How a two-helix minibinder meets the surface of MraZ

The target is the transcriptional regulator MraZ from an actinomycete, a member of a widespread family of bacterial DNA-binding proteins. The chosen site poses a mixed chemical problem. Its center is greasy, built from aromatic rings, alanines and a proline, and it rewards side chains that bury nonpolar surface. Around that center lie arginines, lysines and acidic residues, along with exposed backbone that needs hydrogen-bonding partners. A binder must therefore fill the middle without leaving polar groups unsatisfied or setting like charges side by side. Every structure and every verdict on binding here was computed; nothing was measured in a laboratory.

Target sequence (MraZ): MFLGEAEHSLDAKGRVILPVKYRDQLKEGAYIVKGKGGCLFIYASEEFEGVARQVRDQSRRGETELQAARTFFAGAEPITPDKQGRVAIPQHLRTYADLDRDVVVAGVFSRIEVWDRQRWRERDQRGDQSLTESSNLPEFGI
Starting binder sequence (70 residues): SSIEELIEKFLERLRKNQKKRSPLYILFEFMAENDGITEEQKSAMFKLIMERAREANEEEDDEDEDEDDQ

Folding the sequences together gives this model.
């Protein structure tokens, strides 16, 4: 389970340090994917296997679901933290999420989210308003 | 034996990945082309993907590391 948030910076190789409290859960590796809303999701390996099964099962329902599954898996990458707890974010995912130097790493129960810091601040202001209404959760995030 | 044979076919598919497609996309295509893949086989294929990623990351990171591992 992942909770809390922290502001960090990408280094020149596109690496971001993960909070120490998340590292034990990611010691077996992780997967990073495109997140709904223009962020990235990071799943621990075992959790991702369950998500991947659900996406694949949905792909059997029709052509729309098949194309969504293809897009999902095409954007998914394995990642492993290095000795300092950093993960390298693939360039195509940094482009998708419009990541600049400053990022936010947020725990959202079953996954970690990585956001551009400016977009996070804008979302955070809107999120406060959404708590007074039903929030729209990402479809691929539990 | 057939378990080992399927895993080796998948591993060869990963090795021939000249377009640098996501290994997860390759797994998805492989599963669509091969019926009857068990959950144990799927888990083994995920482990293969992760082990290859760890090996690649270790090879890349040794030059620019900060040395704060004390």
């Amino acid at each position: 389970m992942f909770l809390g948030e922290a502001e960090h910076s990408l280094d020149a190789k596109g690496r971001v340090i993960l909070p120490v409290k998340y590292r034990d859960q990611l010691k077996e590796g992780a997967y990073i994917v495109k997140g709904k809303g223009g962020c990235l999701f990071i799943y621990a390996s075992e959790e991702f296997e369950g998500v991947a099964r659900q996406v694949r099962d949905q792909s059997r329902r029709g052509e729309t679901e098949l194309q969504a599954a293809r897009t999902f898996f095409a954007g998914a990458e394995p990642i492993t933290p290095d000795k300092q707890g950093r993960v390298a974010i693939p360039q195509h995912l940094r482009t998708y999420a419009d990541l600049d130097r400053d990022v936010v790493v947020a725990g959202v129960f079953s996954r970690i989210e990585v956001w551009d810091r400016q977009r996070w601040r804008e979302r955070d202001q809107r999120g406060d308003q959404s708590l007074t209404e039903s929030s729209n959760l990402p479809e691929f995030g539990i | 034996s057939s378990i080992e044979e399927l895993i080796e076919k998948f591993l060869e598919r990963l090795r021939k990945n000249q377009k640098k497609r996501s290994p997860l996309y390759i797994l998805f295509e492989f599963m669509a082309e091969n019926d009857g893949i068990t959950e144990e086989q799927k888990s083994a294929m995920f482990k293969l993907i992760m082990e290859r990623a760890r090996e690649a990351n270790e090879e890349e990171d040794d030059e620019d590391e900060d040395e704060d591992d004390q």

In the starting model, the binder's second and third helices covered the site. Tyr25 and Phe28 lay against target Phe73, and Met50 and Phe46 sat by target Tyr31 and Phe48 respectively. Ser22, just before helix 2, used its side chain to hydrogen-bond the backbone of target Phe73 and Ala76. At the rim, Glu39 and Asp64 formed salt bridges with target Arg53 and Lys13.

The first mutant was p.Leu24Pro/p.Arg54Lys. Leu24, in helix 2, touched target Tyr31, Phe48, Ala76 and Glu77; Arg54, in helix 3, hydrogen-bonded the backbone of Lys27 and Glu28 and lay against Glu28 and Thr80. The mutant scored level with the starting design, which was kept. Pro24 held all of Leu24's contacts but Glu77, while Lys54 lost the hydrogen bonds yet stayed by Glu28 and Thr80. Lysine's retained positive charge near Glu28 may have helped offset that loss.

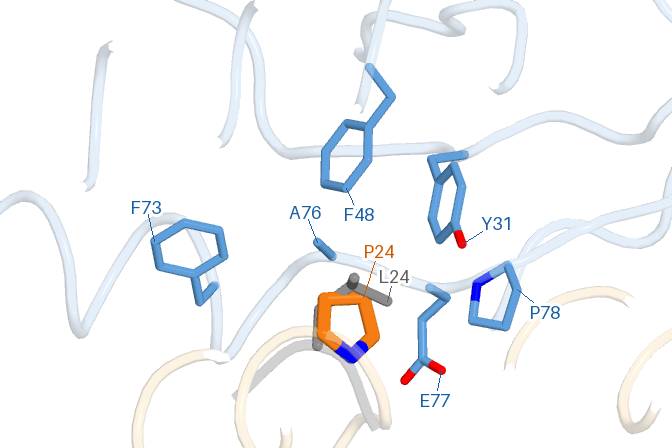
Replacement p.Leu24Pro near target Tyr31, Phe48 and Ala76, with the old side chain gray, the new one orange and target residues blue. Throughout, dashed lines are the polar contacts of just the one model drawn; a bond that most other predictions lack is treated as absent in the text.

Next came p.Met50Ala/p.Glu65Leu, again on the starting design. Met50, in helix 3, covered target Gly29, Ala30, Tyr31 and Pro78, whereas Glu65 had no lasting contact. Binding was predicted to be severely impaired. The model no longer settled on a trustworthy arrangement, so no new contacts can be read. Alanine's small side chain probably left the greasy patch underfilled, though the pair was not separated.

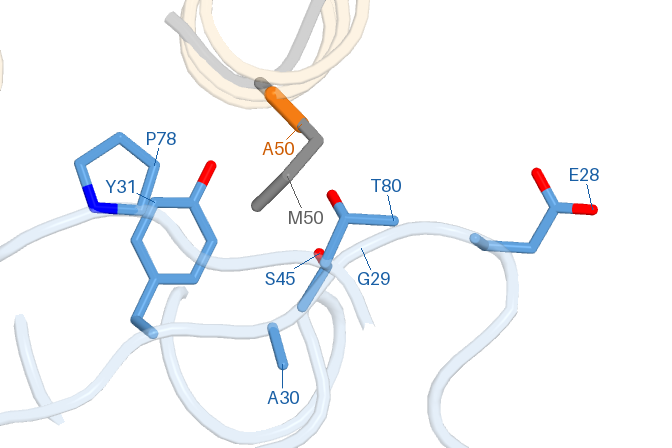
Replacement p.Met50Ala near target Gly29, Ala30, Tyr31 and Pro78.

The mutant p.Leu24Pro/p.Met50Ile revisited both helices, with Leu24 and Met50 making the contacts already described. It was predicted to improve binding and became the best design so far, so Pro24 and Ile50 were carried forward. Ile50 touched the same four target residues as Met50, and Ser43 gained a hydrogen bond to target Glu49. The contacts changed too little to explain the gain, or to divide it between the two replacements.

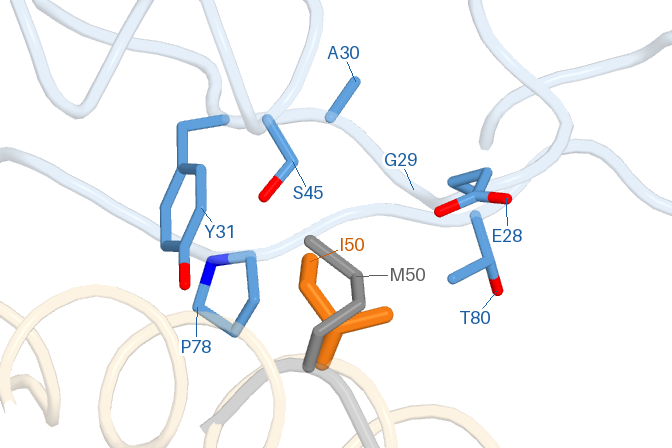
Replacement p.Met50Ile near target Gly29, Ala30, Tyr31 and Pro78.

In p.Pro24Tyr/p.Phe46Leu, Pro24 started out against target Tyr31, Phe48 and Ala76. Phe46, in helix 3, touched Tyr31, Phe48, Glu49 and Ala52, and its backbone hydrogen-bonded Tyr31. The mutant scored far below the best design so far, and its predicted complex was too uncertain to interpret. Tyrosine's bulk may not have fitted where proline had, but the leucine changed at the same time.

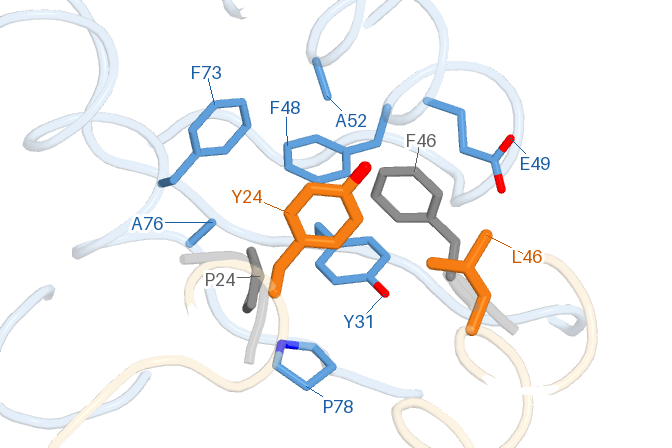
Replacements p.Pro24Tyr and p.Phe46Leu near target Tyr31, Phe48, Glu49 and Ala52.

The mutant p.Ser22Ala/p.Glu65Asp altered Ser22, with its side-chain hydrogen bonds to the backbone of target Phe73 and Ala76, and Glu65, which still met nothing lasting. It was expected to reduce affinity. Ala22 rested against target Ala74 but made neither hydrogen bond, and Asp65 remained without a partner. The likely reason is that alanine has no polar side-chain group to replace serine's.

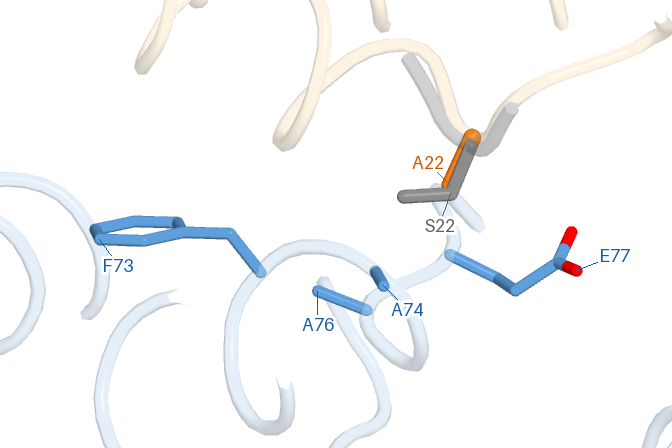
Replacement p.Ser22Ala near target Phe73, Ala74 and Ala76.

With p.Pro24Trp/p.Ala53Val, the proline beside target Tyr31, Phe48 and Ala76 was exchanged along with Ala53, a small helix 3 residue against target Pro78. Predicted affinity fell sharply. No dependable placement emerged, leaving the cause open; both replacements added bulk, so crowding is plausible at either position.

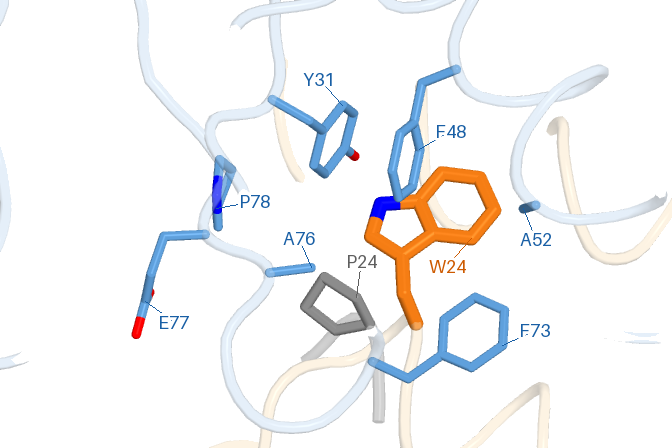
Replacement p.Pro24Trp near target Tyr31, Phe48 and Ala76.

The mutant p.Ser22Phe/p.Arg54Tyr changed two hydrogen-bonding side chains: Ser22, bound to the backbone of target Phe73 and Ala76, and Arg54, now bound to the backbone of Lys27 and resting on Thr80. It scored far below the best design so far, again without a reliable pose. Phenylalanine cannot make serine's side-chain hydrogen bonds, which may have contributed, but neither replacement was isolated.

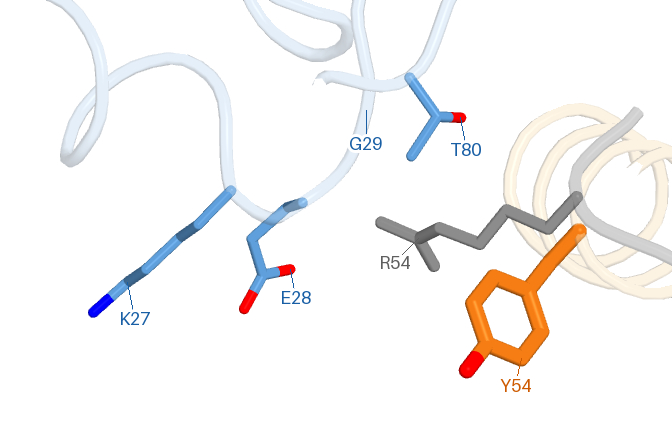
Replacement p.Arg54Tyr near target Lys27 and Thr80.

In p.Tyr25Glu/p.Phe46Gln, two aromatic residues became polar. Tyr25, in helix 2, lay against target Arg70, Phe73 and Ala74; Phe46 lined Tyr31, Phe48, Glu49 and Ala52. This mutant was predicted to impair binding badly. Glu25 lost Arg70, and Gln46 kept only Glu49, without the backbone hydrogen bond to Tyr31. Polar side chains were probably poor substitutes for rings on this nonpolar surface.

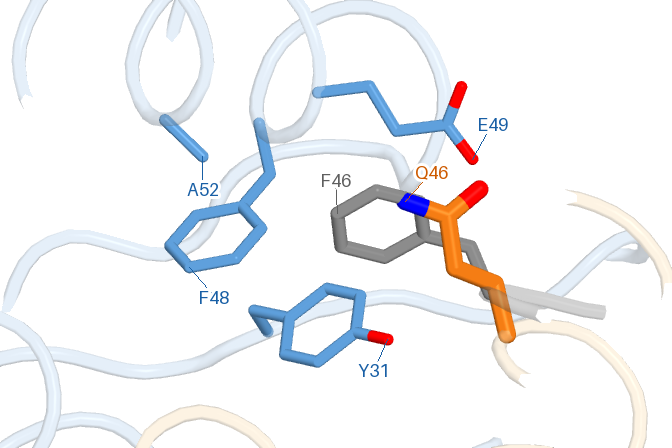
Replacement p.Phe46Gln near target Tyr31, Phe48, Glu49 and Ala52.

The mutant p.Pro24Gln/p.Glu65Arg again altered Pro24, which touched target Tyr31, Phe48 and Ala76, and the unpartnered Glu65. A large loss of affinity was expected, and the model gave no arrangement worth interpreting. Glutamine's polar group may have suited the greasy surroundings poorly, though Arg65 could also have mattered.

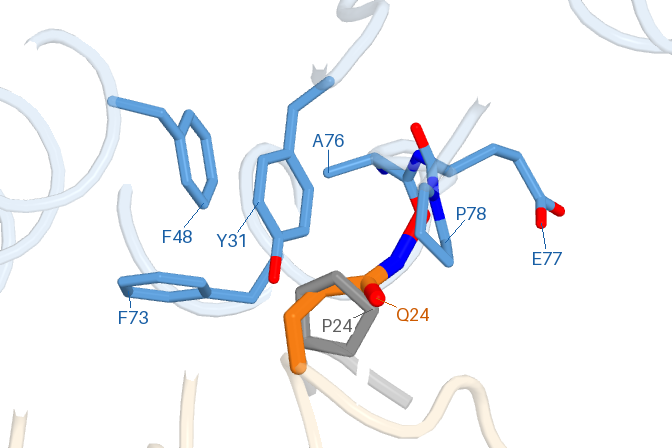
Replacement p.Pro24Gln near target Tyr31, Phe48 and Ala76.

Both replacements in p.Lys42Gln/p.Asn57Arg were in helix 3. Lys42 sat near target Arg56, positive beside positive, and Asn57 only grazed Thr80. The mutant scored above its parent and became the best design so far, so Gln42 and Arg57 were carried forward. Arg57 hydrogen-bonded the backbone of Thr80 and Pro81 as well as Thr80 itself, and also lay against Asp82. Gln42 removed the clash of like charges with Arg56. Either change could plausibly have helped; their shares are unknown.

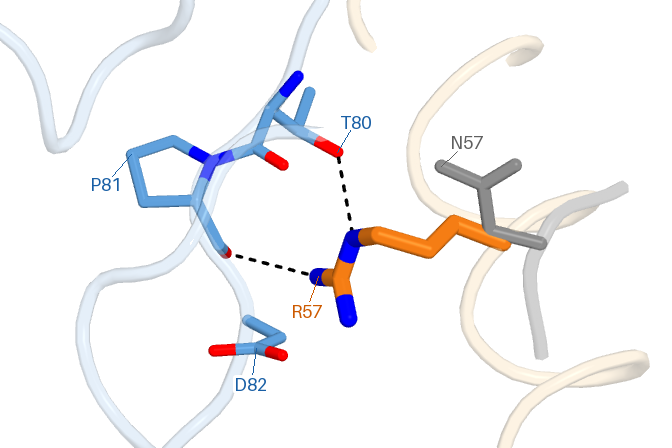
Replacement p.Asn57Arg near target Thr80, Pro81 and Asp82.

On this new parent, p.Ile50Gly/p.Arg54Lys changed Ile50, set against target Gly29, Ala30 and Tyr31, and Arg54, which bonded the backbone of Lys27 and touched Thr80. Binding was predicted to suffer greatly. Gly50 scarcely reached Tyr31, and Lys54 kept Thr80 but not the hydrogen bond. Because p.Arg54Lys had been tolerated in the first mutant, the missing side chain at position 50 is the likelier cause.

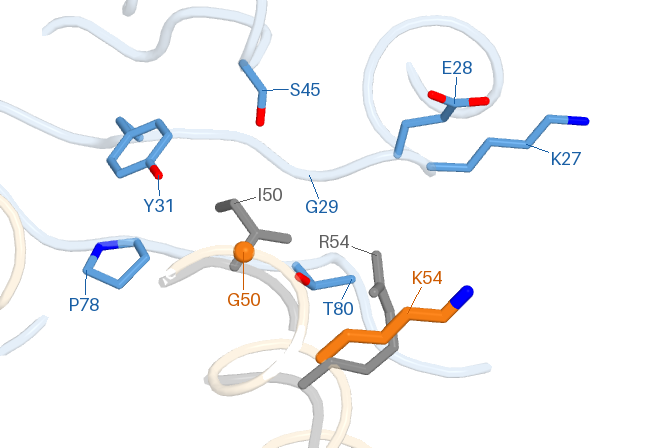
Replacements p.Ile50Gly and p.Arg54Lys near target Lys27, Gly29, Tyr31 and Thr80.

The mutant p.Pro23Arg/p.Asp66Tyr changed Pro23, at helix 2 against target Pro78, and Asp66, which just reached Gln84. It scored far below the best design so far. Neither new side chain found a lasting partner, and Arg57 lost some of its hydrogen bonds. A charged arginine was probably ill suited to the nonpolar surface of Pro78.

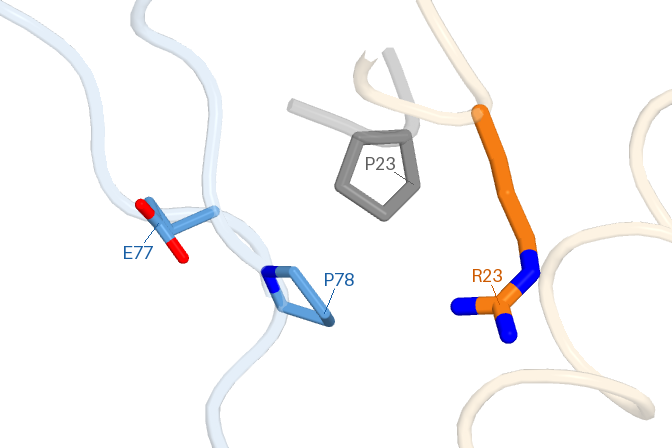
Replacement p.Pro23Arg near target Glu77 and Pro78.

In p.Ser22Phe/p.Tyr25Phe, serine's hydrogen bonds to the backbone of Phe73 and Ala76 were at stake, as was tyrosine's contact with Arg70, Phe73 and Ala74. Predicted affinity dropped steeply. Phe25 kept all three of tyrosine's contacts, but Phe22 turned to target Glu77 and His92 and made no hydrogen bond. The contacts therefore point towards position 22, without proving it.

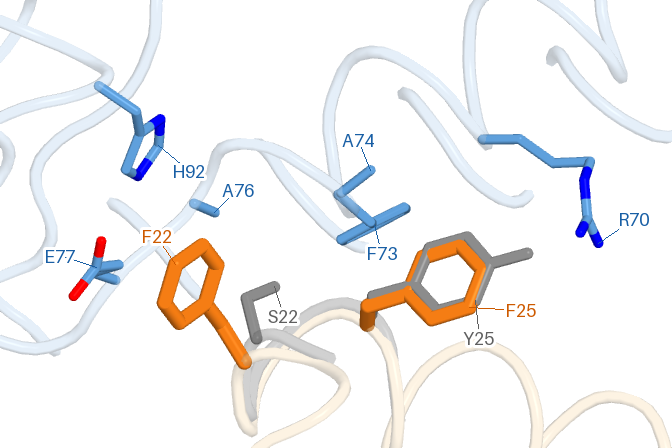
Replacements p.Ser22Phe and p.Tyr25Phe near target Arg70, Phe73, Ala74, Glu77 and His92.

The mutant p.Phe46Leu/p.Arg57Gln paired the aromatic residue beside Tyr31, Phe48, Glu49 and Ala52 with the arginine bound to Thr80 and Pro81. It was predicted to impair binding. Leu46 kept its backbone hydrogen bond to Tyr31 but lost Ala52; Gln57 touched only Asp82. The shorter, uncharged glutamine probably could not replace arginine's hydrogen bonds, while leucine's share is unclear.

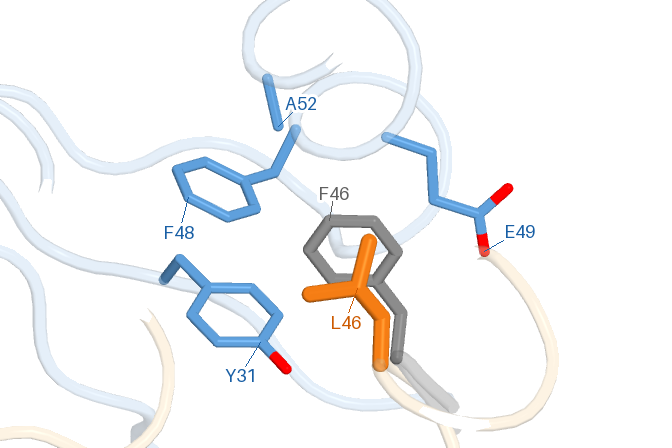
Replacement p.Phe46Leu near target Tyr31, Phe48, Glu49 and Ala52.

With p.Tyr25Met/p.Asp66Gln, Tyr25 gave up its place against Arg70, Phe73 and Ala74, and Asp66 its marginal contact with Gln84. Predicted binding was essentially unchanged, and the best design so far stayed in place. Met25 touched the same three target residues, while Gln66 met nothing lasting. A long nonpolar side chain apparently served here about as well as tyrosine.

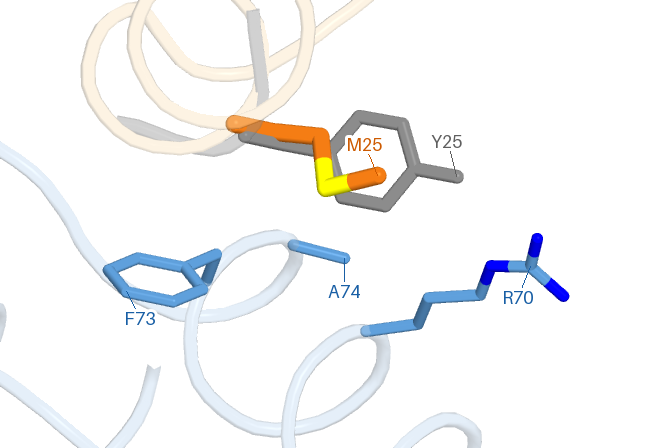
Replacement p.Tyr25Met near target Arg70, Phe73 and Ala74.

The mutant p.Tyr25Trp/p.Ile50Leu kept both positions nonpolar, starting from Tyr25 on Arg70, Phe73 and Ala74 and Ile50 on Gly29, Ala30 and Tyr31. It scored below the best design so far. Trp25 held its three contacts and Leu50 even added Ser45 and Pro78, while Arg54 exchanged its bond to Lys27 for a salt bridge with Glu28. These contacts do not explain the loss.

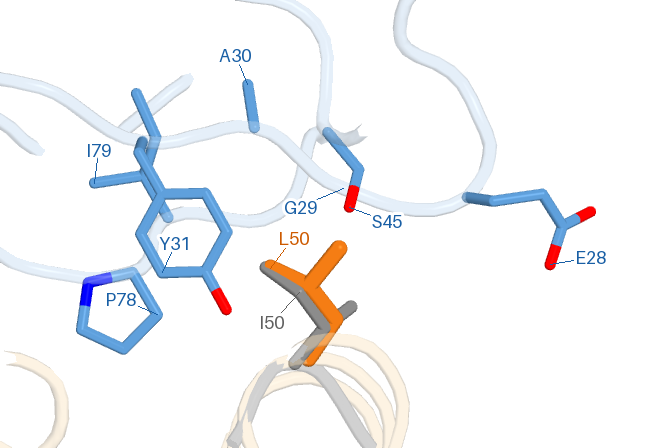
Replacement p.Ile50Leu near target Gly29, Ala30, Tyr31, Ser45 and Pro78.

In p.Ser22Arg/p.Arg54Gln, Ser22 again began with the backbone of Phe73 and Ala76, and Arg54 with Lys27 and Thr80. The mutant was expected to reduce affinity. Arg22 formed a salt bridge with Glu77 and hydrogen bonds to His92 and the backbone of Ala74, but Gln54 lost Lys27 and Arg57 lost Thr80. The new polar contacts apparently did not repay those losses.

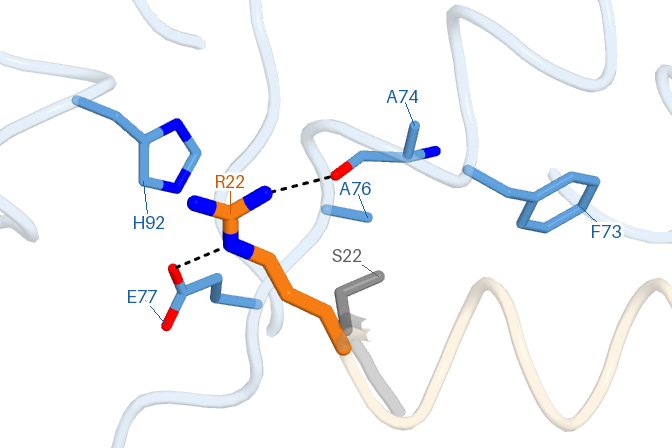
Replacement p.Ser22Arg near target Ala74, Glu77 and His92.

The mutant p.Arg54Ser/p.Arg57Glu removed two positive charges from helix 3: Arg54, beside Lys27 and Thr80, and Arg57, beside Thr80, Pro81 and Asp82. Binding was predicted to worsen. Ser54 hydrogen-bonded Thr80 but lost Lys27, and Glu57 had no lasting contact. Negative charge near Asp82 was probably unfavorable, although Ser54 may share the blame.

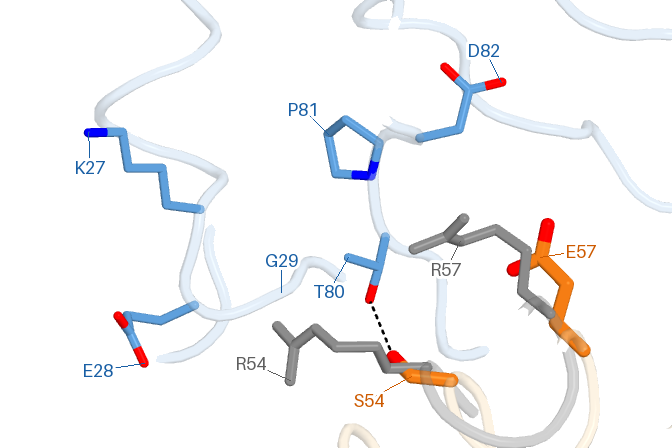
Replacements p.Arg54Ser and p.Arg57Glu near target Lys27, Thr80, Pro81 and Asp82.

The overall best was thus the starting design with p.Leu24Pro, p.Met50Ile, p.Lys42Gln and p.Asn57Arg, predicted to bind better than the original.

Final binder sequence: SSIEELIEKFLERLRKNQKKRSPPYILFEFMAENDGITEEQQSAMFKLIIERAREAREEEDDEDEDEDDQ

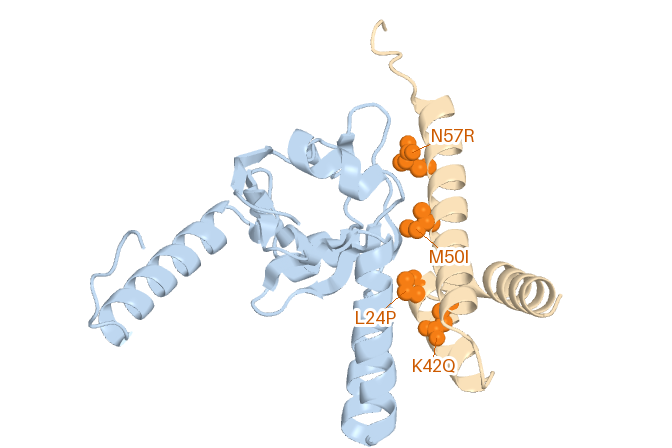
The whole final complex, with the target pale blue, the binder pale orange and the side chains that differ from the start shown as orange spheres.

For this target, the predictions favor a nonpolar core with polar anchors at its edges. Position 50 wants a branched, medium-sized nonpolar side chain: isoleucine fared best, while mutants with alanine or glycine fell far and one with leucine fell less. Position 24 favors proline over tyrosine, tryptophan or glutamine, though each of those arrived with a partner. Position 25 accepts tyrosine or methionine against Phe73; glutamate is best avoided, and tryptophan and phenylalanine remain unresolved. Phenylalanine is the safest choice at 46, and proline at 23.

At the edges, position 22 favors serine, whose small polar side chain reaches the target's backbone; alanine, phenylalanine and arginine all appeared in weaker mutants. Arginine suits position 57, near Thr80, Pro81 and Asp82, where glutamine and glutamate looked worse. Arginine is also the safe choice at 54, with lysine a possible stand-in. At 42, a neutral glutamine avoids crowding Arg56 with another positive charge. Most of these replacements were tried in pairs, so each preference is a reasoned guess to be tested singly.